# Mutating a nanobody against a Bacillus exonuclease domain protein

The target is an exonuclease domain-containing protein from the Bacillus cereus group.

Target sequence: MDRDQFVLLDTETIGLTLTDQIIEISVIDLNGNILLNSLVKPTINIPAEAASIHGITNAMVHDAPSWKAIYKELREVTVGKTLLIYNDEYDIGMIENTCIANKIEFKNLRILNPNVL

Starting nanobody, numbered sequentially along its chain: QVQLQESGGGLVQAGGSLRLSCAASGRTFILSRMGWFRQAPGKEREFVAAIRLLLGITKYVDSVKGRFTISRDNSKNTVYLEMNSLKPEDTAVYYCGARDFGGSGLSDESIYAYWGQGTQVTVSS

Backbone model:
Amino acid sequence: MDRDQFVLLDTETIGLTLTDQIIEISVIDLNGNILLNSLVKPTINIPAEAASIHGITNAMVHDAPSWKAIYKELREVTVGKTLLIYNDEYDIGMIENTCIANKIEFKNLRILNPNVL
Amino acid sequence: QVQLQESGGGLVQAGGSLRLSCAASGRTFILSRMGWFRQAPGKEREFVAAIRLLLGITKYVDSVKGRFTISRDNSKNTVYLEMNSLKPEDTAVYYCGARDFGGSGLSDESIYAYWGQGTQVTVSS
């Protein structure tokens, strides 16, 4: 497979429940170039207990871009690319949940789970 | 796929300073988080400090806040721990951990997939 067609995705969420939203997202290519790297302002507060685990506080996301802006960038940097995601059900679920929380239509992304190769 | 090597440990008087380094080699572009943990004799390994490599967000255990600083040099694939105002209770073997892309958290040792062999820090009174 050509390495240029793949990207890696990393996120952090408020917590791990189905109603949690993405608060940090990064996308890199397989050469290590950063394509997207941002905090995300959630629509709800981050509980102190969650912040104690991942280190991201309400103060840090106060002026961060909205998911609307970030999802647009995510779509742009993944055009014609396949996302390599080891836990694809979880990570895609968090993107979908964050779209729902922000009233944005989730559109399918091309995904490959390296574990099925 | 990733190897970590700590350096910079040693013996220092209380009130002194040390700088630890953790150099990563191998497929280092996959790393998203790096951190420092320490283990004193007879104790469980405990979180000290960690950094999210792409955004530079840091977290510290309360006992080292204001005295220790974690930083990164992504061009050298190296993370540093600047330790100032050292106390005898900082005496421990310091371990560097690293996490690839994916997952959640920063301070839980169970998220770290790659570990160095440790470097001894001894703070004499």
């Amino acid at each position: 497979m050509d390495r240029d067609q793949f990207v890696l995705l990393d996120t952090e969420t408020i917590g791990l429940t189905l109603t949690d939203q993405i608060i940090e997202i990064s996308v890199i290519d397989l050469n290590g170039n950063i394509l997207l790297n941002s905090l995300v302002k959630p629509t709800i507060n981050i509980p102190a207990e969650a912040a104690s685990i991942h280190g991201i506080t309400n103060a840090m996301v106060h002026d961060a871009p909205s998911w609307k802006a970030i999802y647009k960038e995510l779509r742009e940097v993944t055009v014609g690319k396949t996302l390599l995601i080891y836990n694809d059900e979880y990570d895609i679920g968090m993107i979908e949940n964050t779209c729902i929380a922000n009233k944005i239509e989730f559109k399918n992304l091309r995904i490959l789970n390296p574990n099925v190769l | 796929q990733v190897q970590l090597q700590e350096s910079g440990g040693g013996l220092v008087q209380a009130g002194g300073s040390l700088r630890l380094s953790c150099a990563a080699s191998g497929r280092t572009f996959i790393l998203s988080r790096m951190g420092w943990f320490r283990q004193a004799p007879g104790k469980e390994r405990e979180f000290v400090a960690a950094i999210r490599l792409l955004l530079g967000i840091t977290k510290y255990v309360d006992s080292v806040k204001g005295r220790f600083t974690i930083s990164r040099d992504n061009s050298k694939n190296t993370v540093y721990l600047e330790m100032n105002s050292l106390k005898p209770e900082d005496t421990a073997v310091y371990y560097c951990g690293a996490r690839d892309f994916g997952g959640s958290g920063l301070s839980d040792e169970s998220i770290y997939a790659y570990w160095g062999q440790g470097t001894q820090v001894t703070v004499s009174s």

Everything said here about binding is inferred from computed structures, and nothing has been measured.

## Round 1: Leu31 to Ile

Leu31, in the binder's CDR1, makes no steady contact with the target. Its isomer isoleucine is predicted to leave binding unchanged. Ile31 also has no regular partner, and the parent sequence is kept.

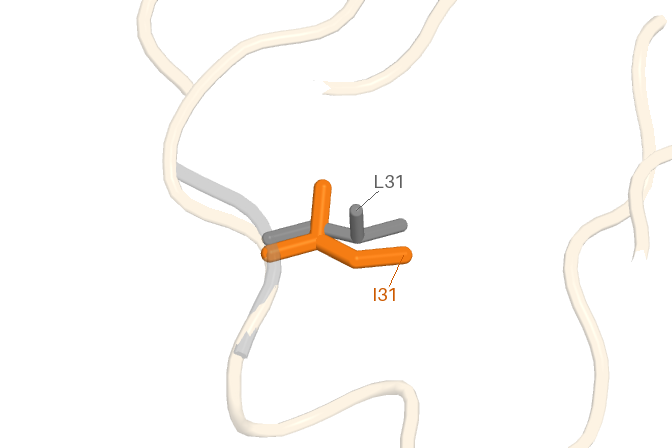
Leu31 to Ile, with the old side chain gray and the new one orange; target residues, blue in the close-ups, are too distant to appear here. Only one of the repeated predictions is pictured each time, with dashes for its possible hydrogen bonds; only those that persist from model to model count as bonds in the text.

## Round 2: Ser32 to Ala

Ser32 of CDR1 only grazes the target's Asp10. The alanine variant is predicted to bind about as well and is not adopted. Ala32 brushes the same residue, suggesting that the hydroxyl contributes little.

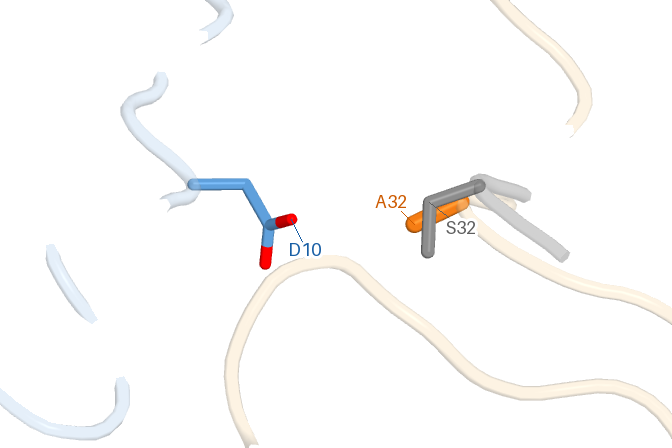
Ser32 to Ala, with the target's Asp10.

## Round 3: Phe29 to Trp

Phe29 of CDR1 rests against target loop residues Leu30 and Gly32. With tryptophan, predicted binding stays level. The larger ring keeps Leu30 but loses Gly32, so its extra surface apparently adds nothing, and phenylalanine stays.

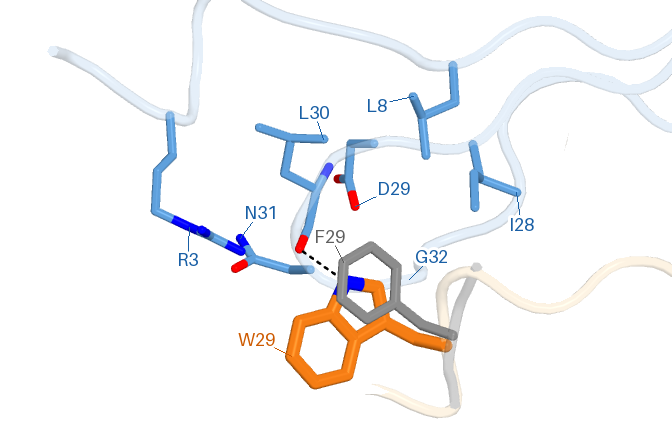
Phe29 to Trp, with target residues including Leu30 and Gly32.

## Round 4: Arg99 to Lys

Arg99, in CDR3, has no lasting contact with the target. Lysine is predicted to improve binding, and the variant becomes the parent sequence. Lys99 keeps the positive charge and likewise has no steady partner, so the contacts do not explain the gain.

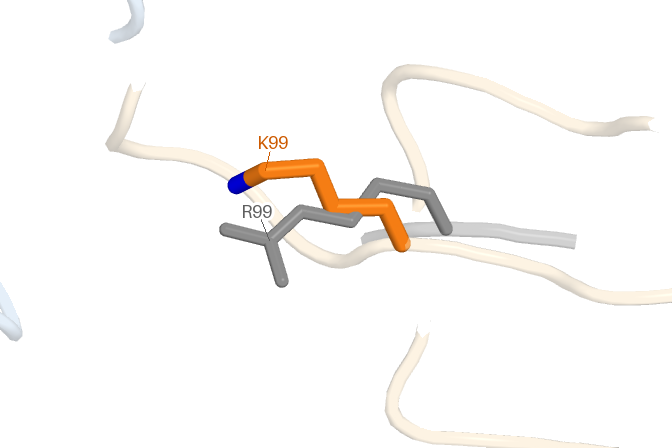
Arg99 to Lys, with no target residue near enough to draw.

## Round 5: Leu55 to Met

Leu55 of CDR2 lies against the target's strand residues Glu24, Asn37 and Leu39. Methionine makes no appreciable difference to predicted binding and is not retained. It covers the same residues, probably because it is similarly sized and nonpolar. Elsewhere, binder Ser32 gains a hydrogen bond to target Asp10, while binder Arg33 loses one to the backbone of target Thr11.

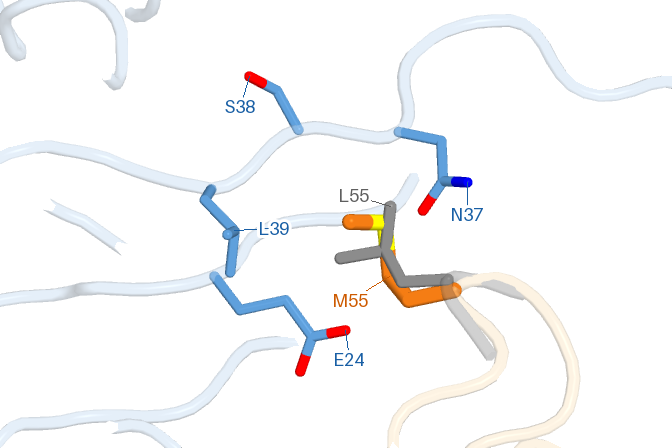
Leu55 to Met, with the target's Glu24, Asn37, Ser38 and Leu39.

## Round 6: Leu54 to Tyr

Leu54 of CDR2 touches the target's Ile34, and its backbone hydrogen-bonds to target Asn37. Tyrosine is predicted to bind comparably, so leucine remains. Tyr54 preserves both interactions and reaches target Ile28, suggesting room for a ring, although binder Arg33 loses its bond to target Thr11.

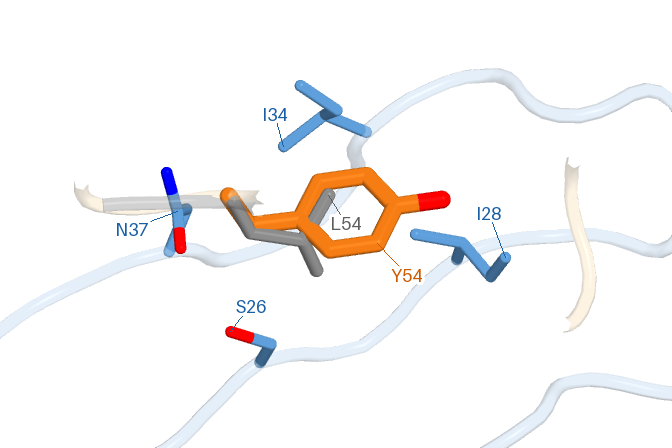
Leu54 to Tyr, with the target's Ser26, Ile28, Ile34 and Asn37.

## Round 7: Ser107 to Thr

Ser107 of CDR3 forms a backbone-to-backbone hydrogen bond with Ile53 in a target helix. The threonine variant is predicted to bind more tightly and is carried forward. Thr107 keeps that bond and adds a side-chain hydrogen bond to the Ile53 backbone, while binder Lys59 now meets target Gly55. Threonine's branching may hold the hydroxyl in a useful orientation.

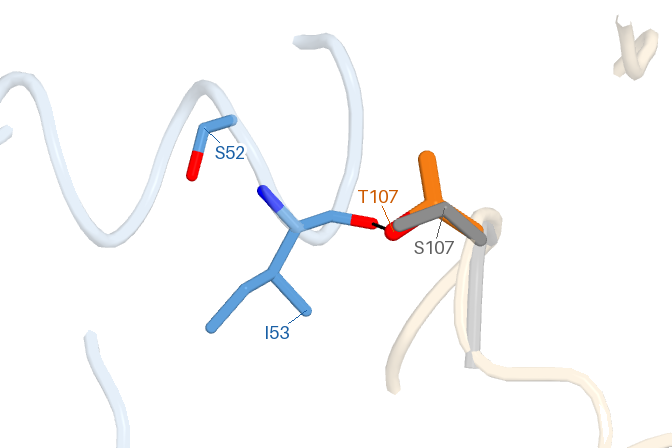
Ser107 to Thr, with the target's Ser52 and Ile53.

## Round 8: Gly105 to Ala

The backbone of Gly105 in CDR3 hydrogen-bonds to the target's Glu12. Alanine is predicted to impair binding and is discarded. Ala105 loses that bond and merely skims target Asn87 and Tyr90. Binder Gly102, Ser104 and Leu106 also lose their hydrogen bonds to target Asp10, Glu12 and Ile53, respectively. The added methyl probably reshapes the loop, at a cost that new contacts, including a salt bridge from binder Arg33 to Glu12, do not repay.

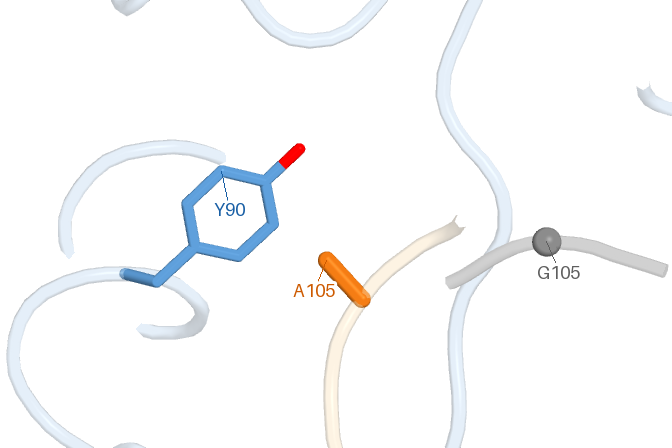
Gly105 to Ala near the target's Tyr90, with the old binder superimposed on the new pose.

## Round 9: Arg52 to Lys

Arg52 of CDR2 forms salt bridges with the target's Glu12 and Glu24, packs against its Glu12 and Ile56, and hydrogen-bonds to its His54 backbone. With lysine, the binder is predicted to bind more weakly, so arginine stays. Only the salt bridges survive at this position, and binder Ser104 and Leu106 lose hydrogen bonds too. Charge alone seems insufficient: arginine's flat guanidinium group offers packing surface and hydrogen-bond donors that lysine cannot match.

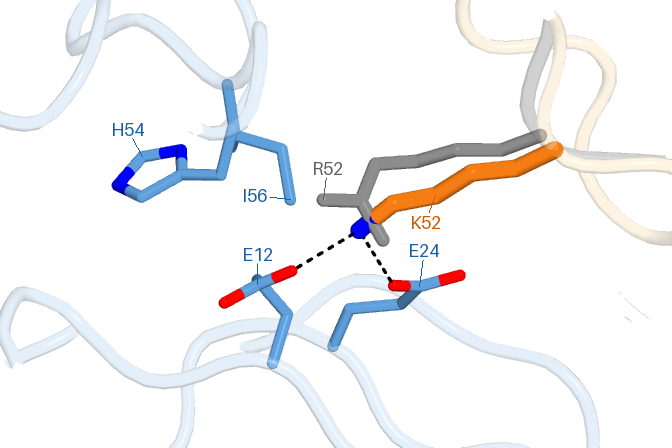
Arg52 to Lys, with the target's Glu12, Glu24, His54 and Ile56.

## Round 10: Phe101 to Tyr

Phe101 of CDR3 nestles against the target's strand residues Leu8, Leu9, Asp10 and Ile28. Tyrosine is predicted to impair binding severely and is dropped. Its partners are the same, so the contacts alone give no explanation. This largely nonpolar site may be too snug for an added hydroxyl.

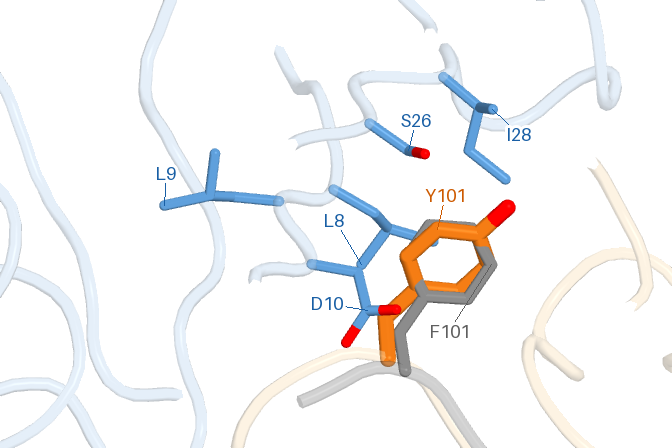
Phe101 to Tyr, with the target's Leu8, Leu9, Asp10, Ser26 and Ile28.

## Round 11: Ile57 to Met

Ile57 of CDR2 sits against the target's hydrophobic Leu39, Ile56 and Met60. The methionine variant is predicted to bind far more weakly, and the parent sequence stands. Met57 touches the same residues, leaving the cause uncertain; a flexible chain may fit here less well than a compact, branched one.

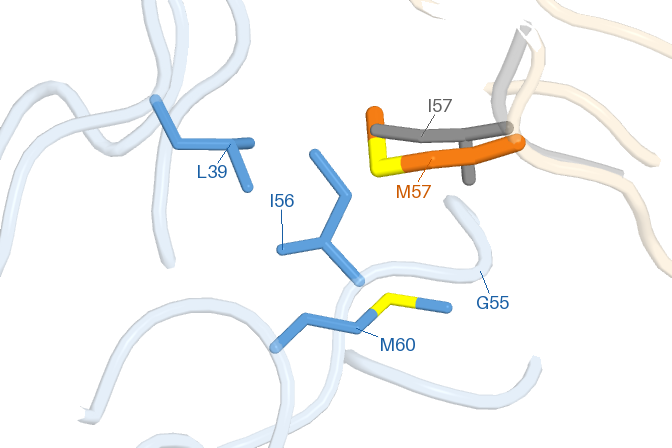
Ile57 to Met, with the target's Leu39, Gly55, Ile56 and Met60.

## Round 12: Ile30 to Phe

Ile30 of CDR1 has no consistent partner on the target. Phenylalanine is predicted to improve binding and joins the parent sequence. Its ring reaches target Leu8, which binder Phe101 also touches, and so probably extends the hydrophobic contact there.

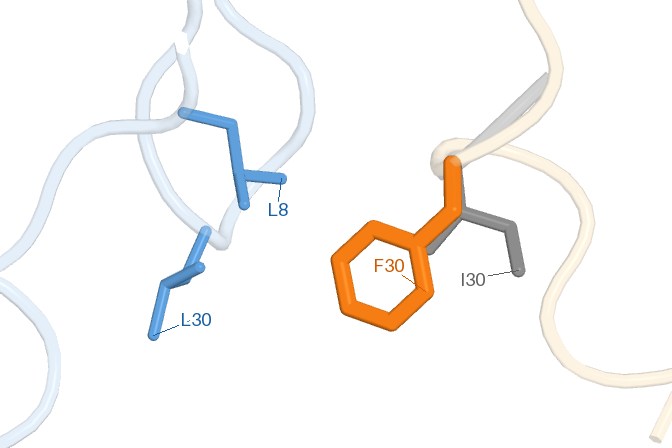
Ile30 to Phe, with the target's Leu8 and Leu30.

## Round 13: Leu31 to Ile

Binder Leu31, now next to Phe30, still lacks a steady target contact. Predicted binding is again essentially unchanged by isoleucine. Ile31 finds no partner in this setting either, and leucine is kept.

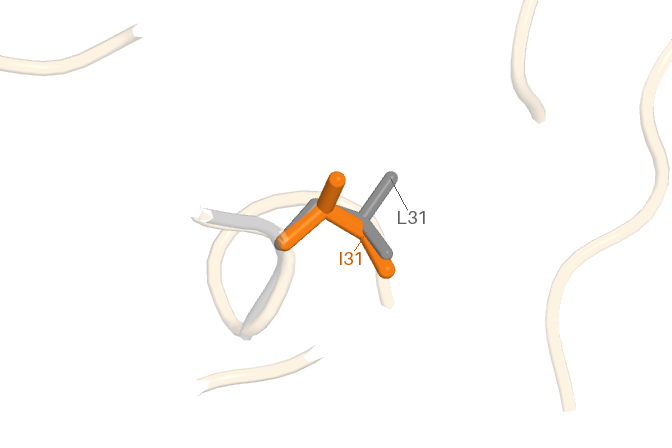
Leu31 to Ile, with no target residue within drawing range.

## Round 14: Phe101 to Trp

Binder Phe101 remains against the target's Leu8, Leu9, Asp10 and Ile28. With tryptophan, the design is predicted to bind much more weakly and is set aside. Trp101 keeps these partners and adds target Ser26, so touching more residues does not ensure a better fit. Together with the tyrosine result, this suggests little tolerance for extra bulk or polarity.

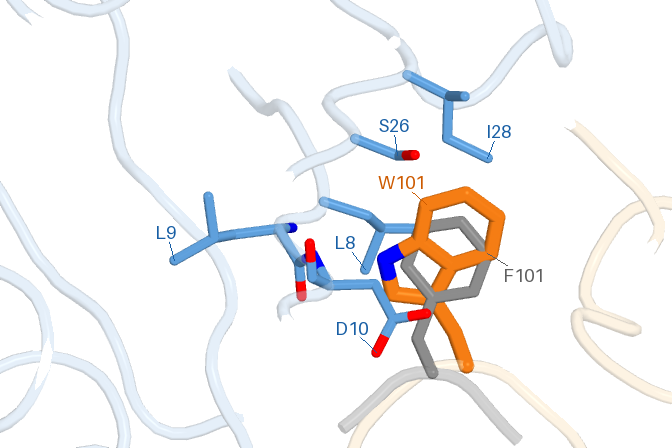
Phe101 to Trp, with the target's Leu8, Leu9, Asp10, Ser26 and Ile28.

## Round 15: Leu55 to Arg

In the current parent sequence, Leu55 contacts the target's Glu24, Asn37, Ser38 and Leu39. Arginine is predicted to impair binding and is not kept. It hydrogen-bonds to the Asn37 backbone but gives up packing against Asn37 and Ser38, and forms no salt bridge with Glu24. Binder Ile57 also loses target Leu39. Nonpolar packing appears to be worth more than the new bond.

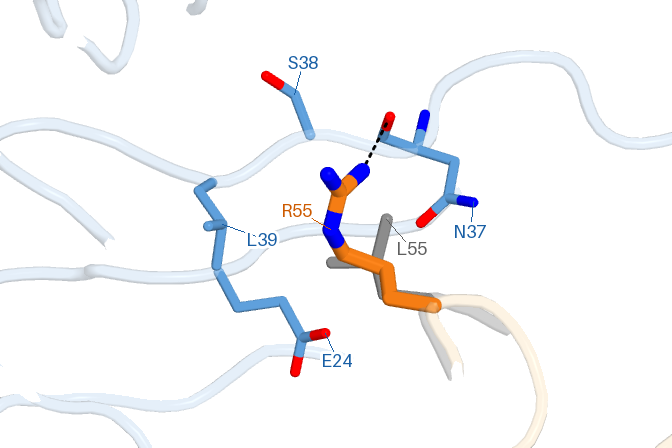
Leu55 to Arg, with the target's Glu24, Asn37, Ser38 and Leu39.

## Round 16: Leu55 to Asp

Binder Leu55, which covers that same patch from Glu24 to Leu39, now becomes aspartate. The variant is predicted to bind far more weakly and is discarded. It cannot be placed reliably on the target, so its contacts are unknown. A short, negative side chain would plausibly sacrifice packing and repel target Glu24.

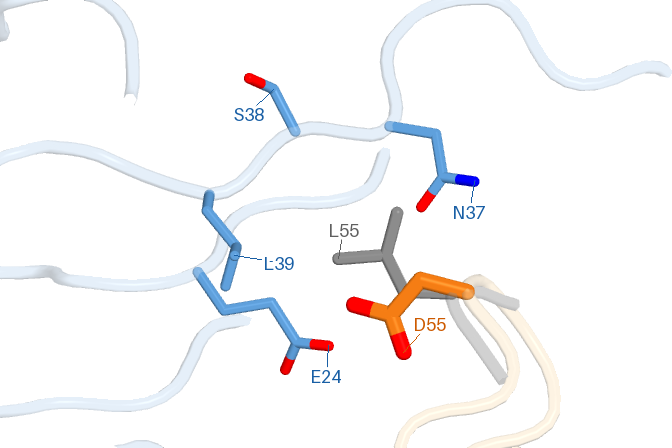
Leu55 to Asp, superimposed on the earlier design's pose, with the target's Glu24, Asn37, Ser38 and Leu39.

## Round 17: Leu54 to Val

Binder Leu54 contacts the target's Ile34 and bonds through its backbone to target Asn37. Valine is predicted to impair binding sharply, and the parent sequence is retained. Val54 touches target Ser26, Ile34 and Asn37, but the hydrogen bond disappears, and binder Arg52 loses target Ile56. Since tyrosine preserves the bond, valine's branching next to the backbone may be what disturbs the loop.

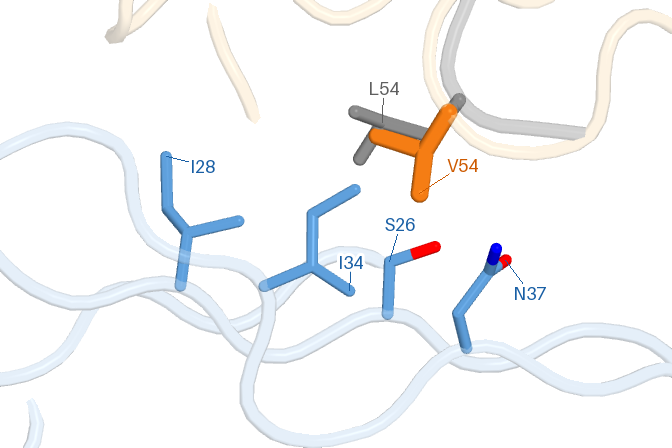
Leu54 to Val, with the target's Ser26, Ile28, Ile34 and Asn37.

## The resulting design

The best design carries Arg99 to Lys, Ser107 to Thr and Ile30 to Phe. It is predicted to bind far more tightly than the starting nanobody, with a confidently modelled interface.

Final sequence: QVQLQESGGGLVQAGGSLRLSCAASGRTFFLSRMGWFRQAPGKEREFVAAIRLLLGITKYVDSVKGRFTISRDNSKNTVYLEMNSLKPEDTAVYYCGAKDFGGSGLTDESIYAYWGQGTQVTVSS

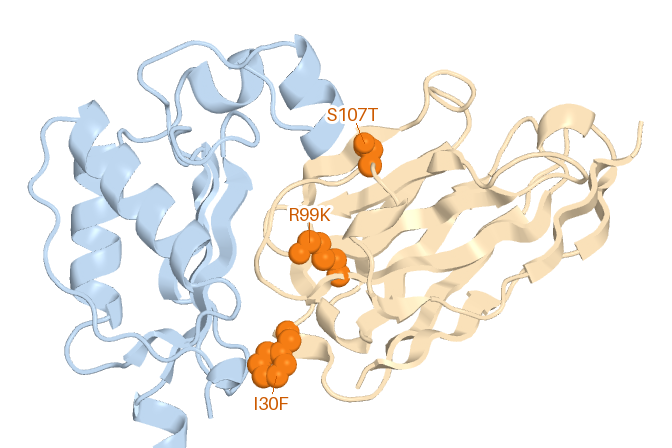
The final complex, with the target pale blue, the binder pale orange and the mutated side chains as orange spheres.

## What the target wants from a binder

The predictions favor closely fitted hydrophobic side chains: binder Phe101 against target Leu8, Leu9 and Ile28, binder Phe30 against Leu8, and binder Ile57 against Leu39, Ile56 and Met60. Binder position 55 accepts leucine or methionine, position 54 leucine or tyrosine, and position 29 phenylalanine or tryptophan.

The target's acidic residues are met by arginines, with binder Arg52 bridging Glu12 and Glu24, and binder Arg33 pairing with Asp10. CDR3 supplies hydrogen bonds to target Asp10, Glu12, Ser52 and Ile53, and does best with glycine at 105 and threonine at 107. Lysine is favored at binder position 99 for reasons the contacts do not reveal, while positions 31 and 32 tolerate the conservative mutations tried.

The predictions argue against tyrosine or tryptophan at binder position 101, aspartate at 55, methionine at 57 and valine at 54 most strongly, and also against arginine at 55, lysine at 52 and alanine at 105.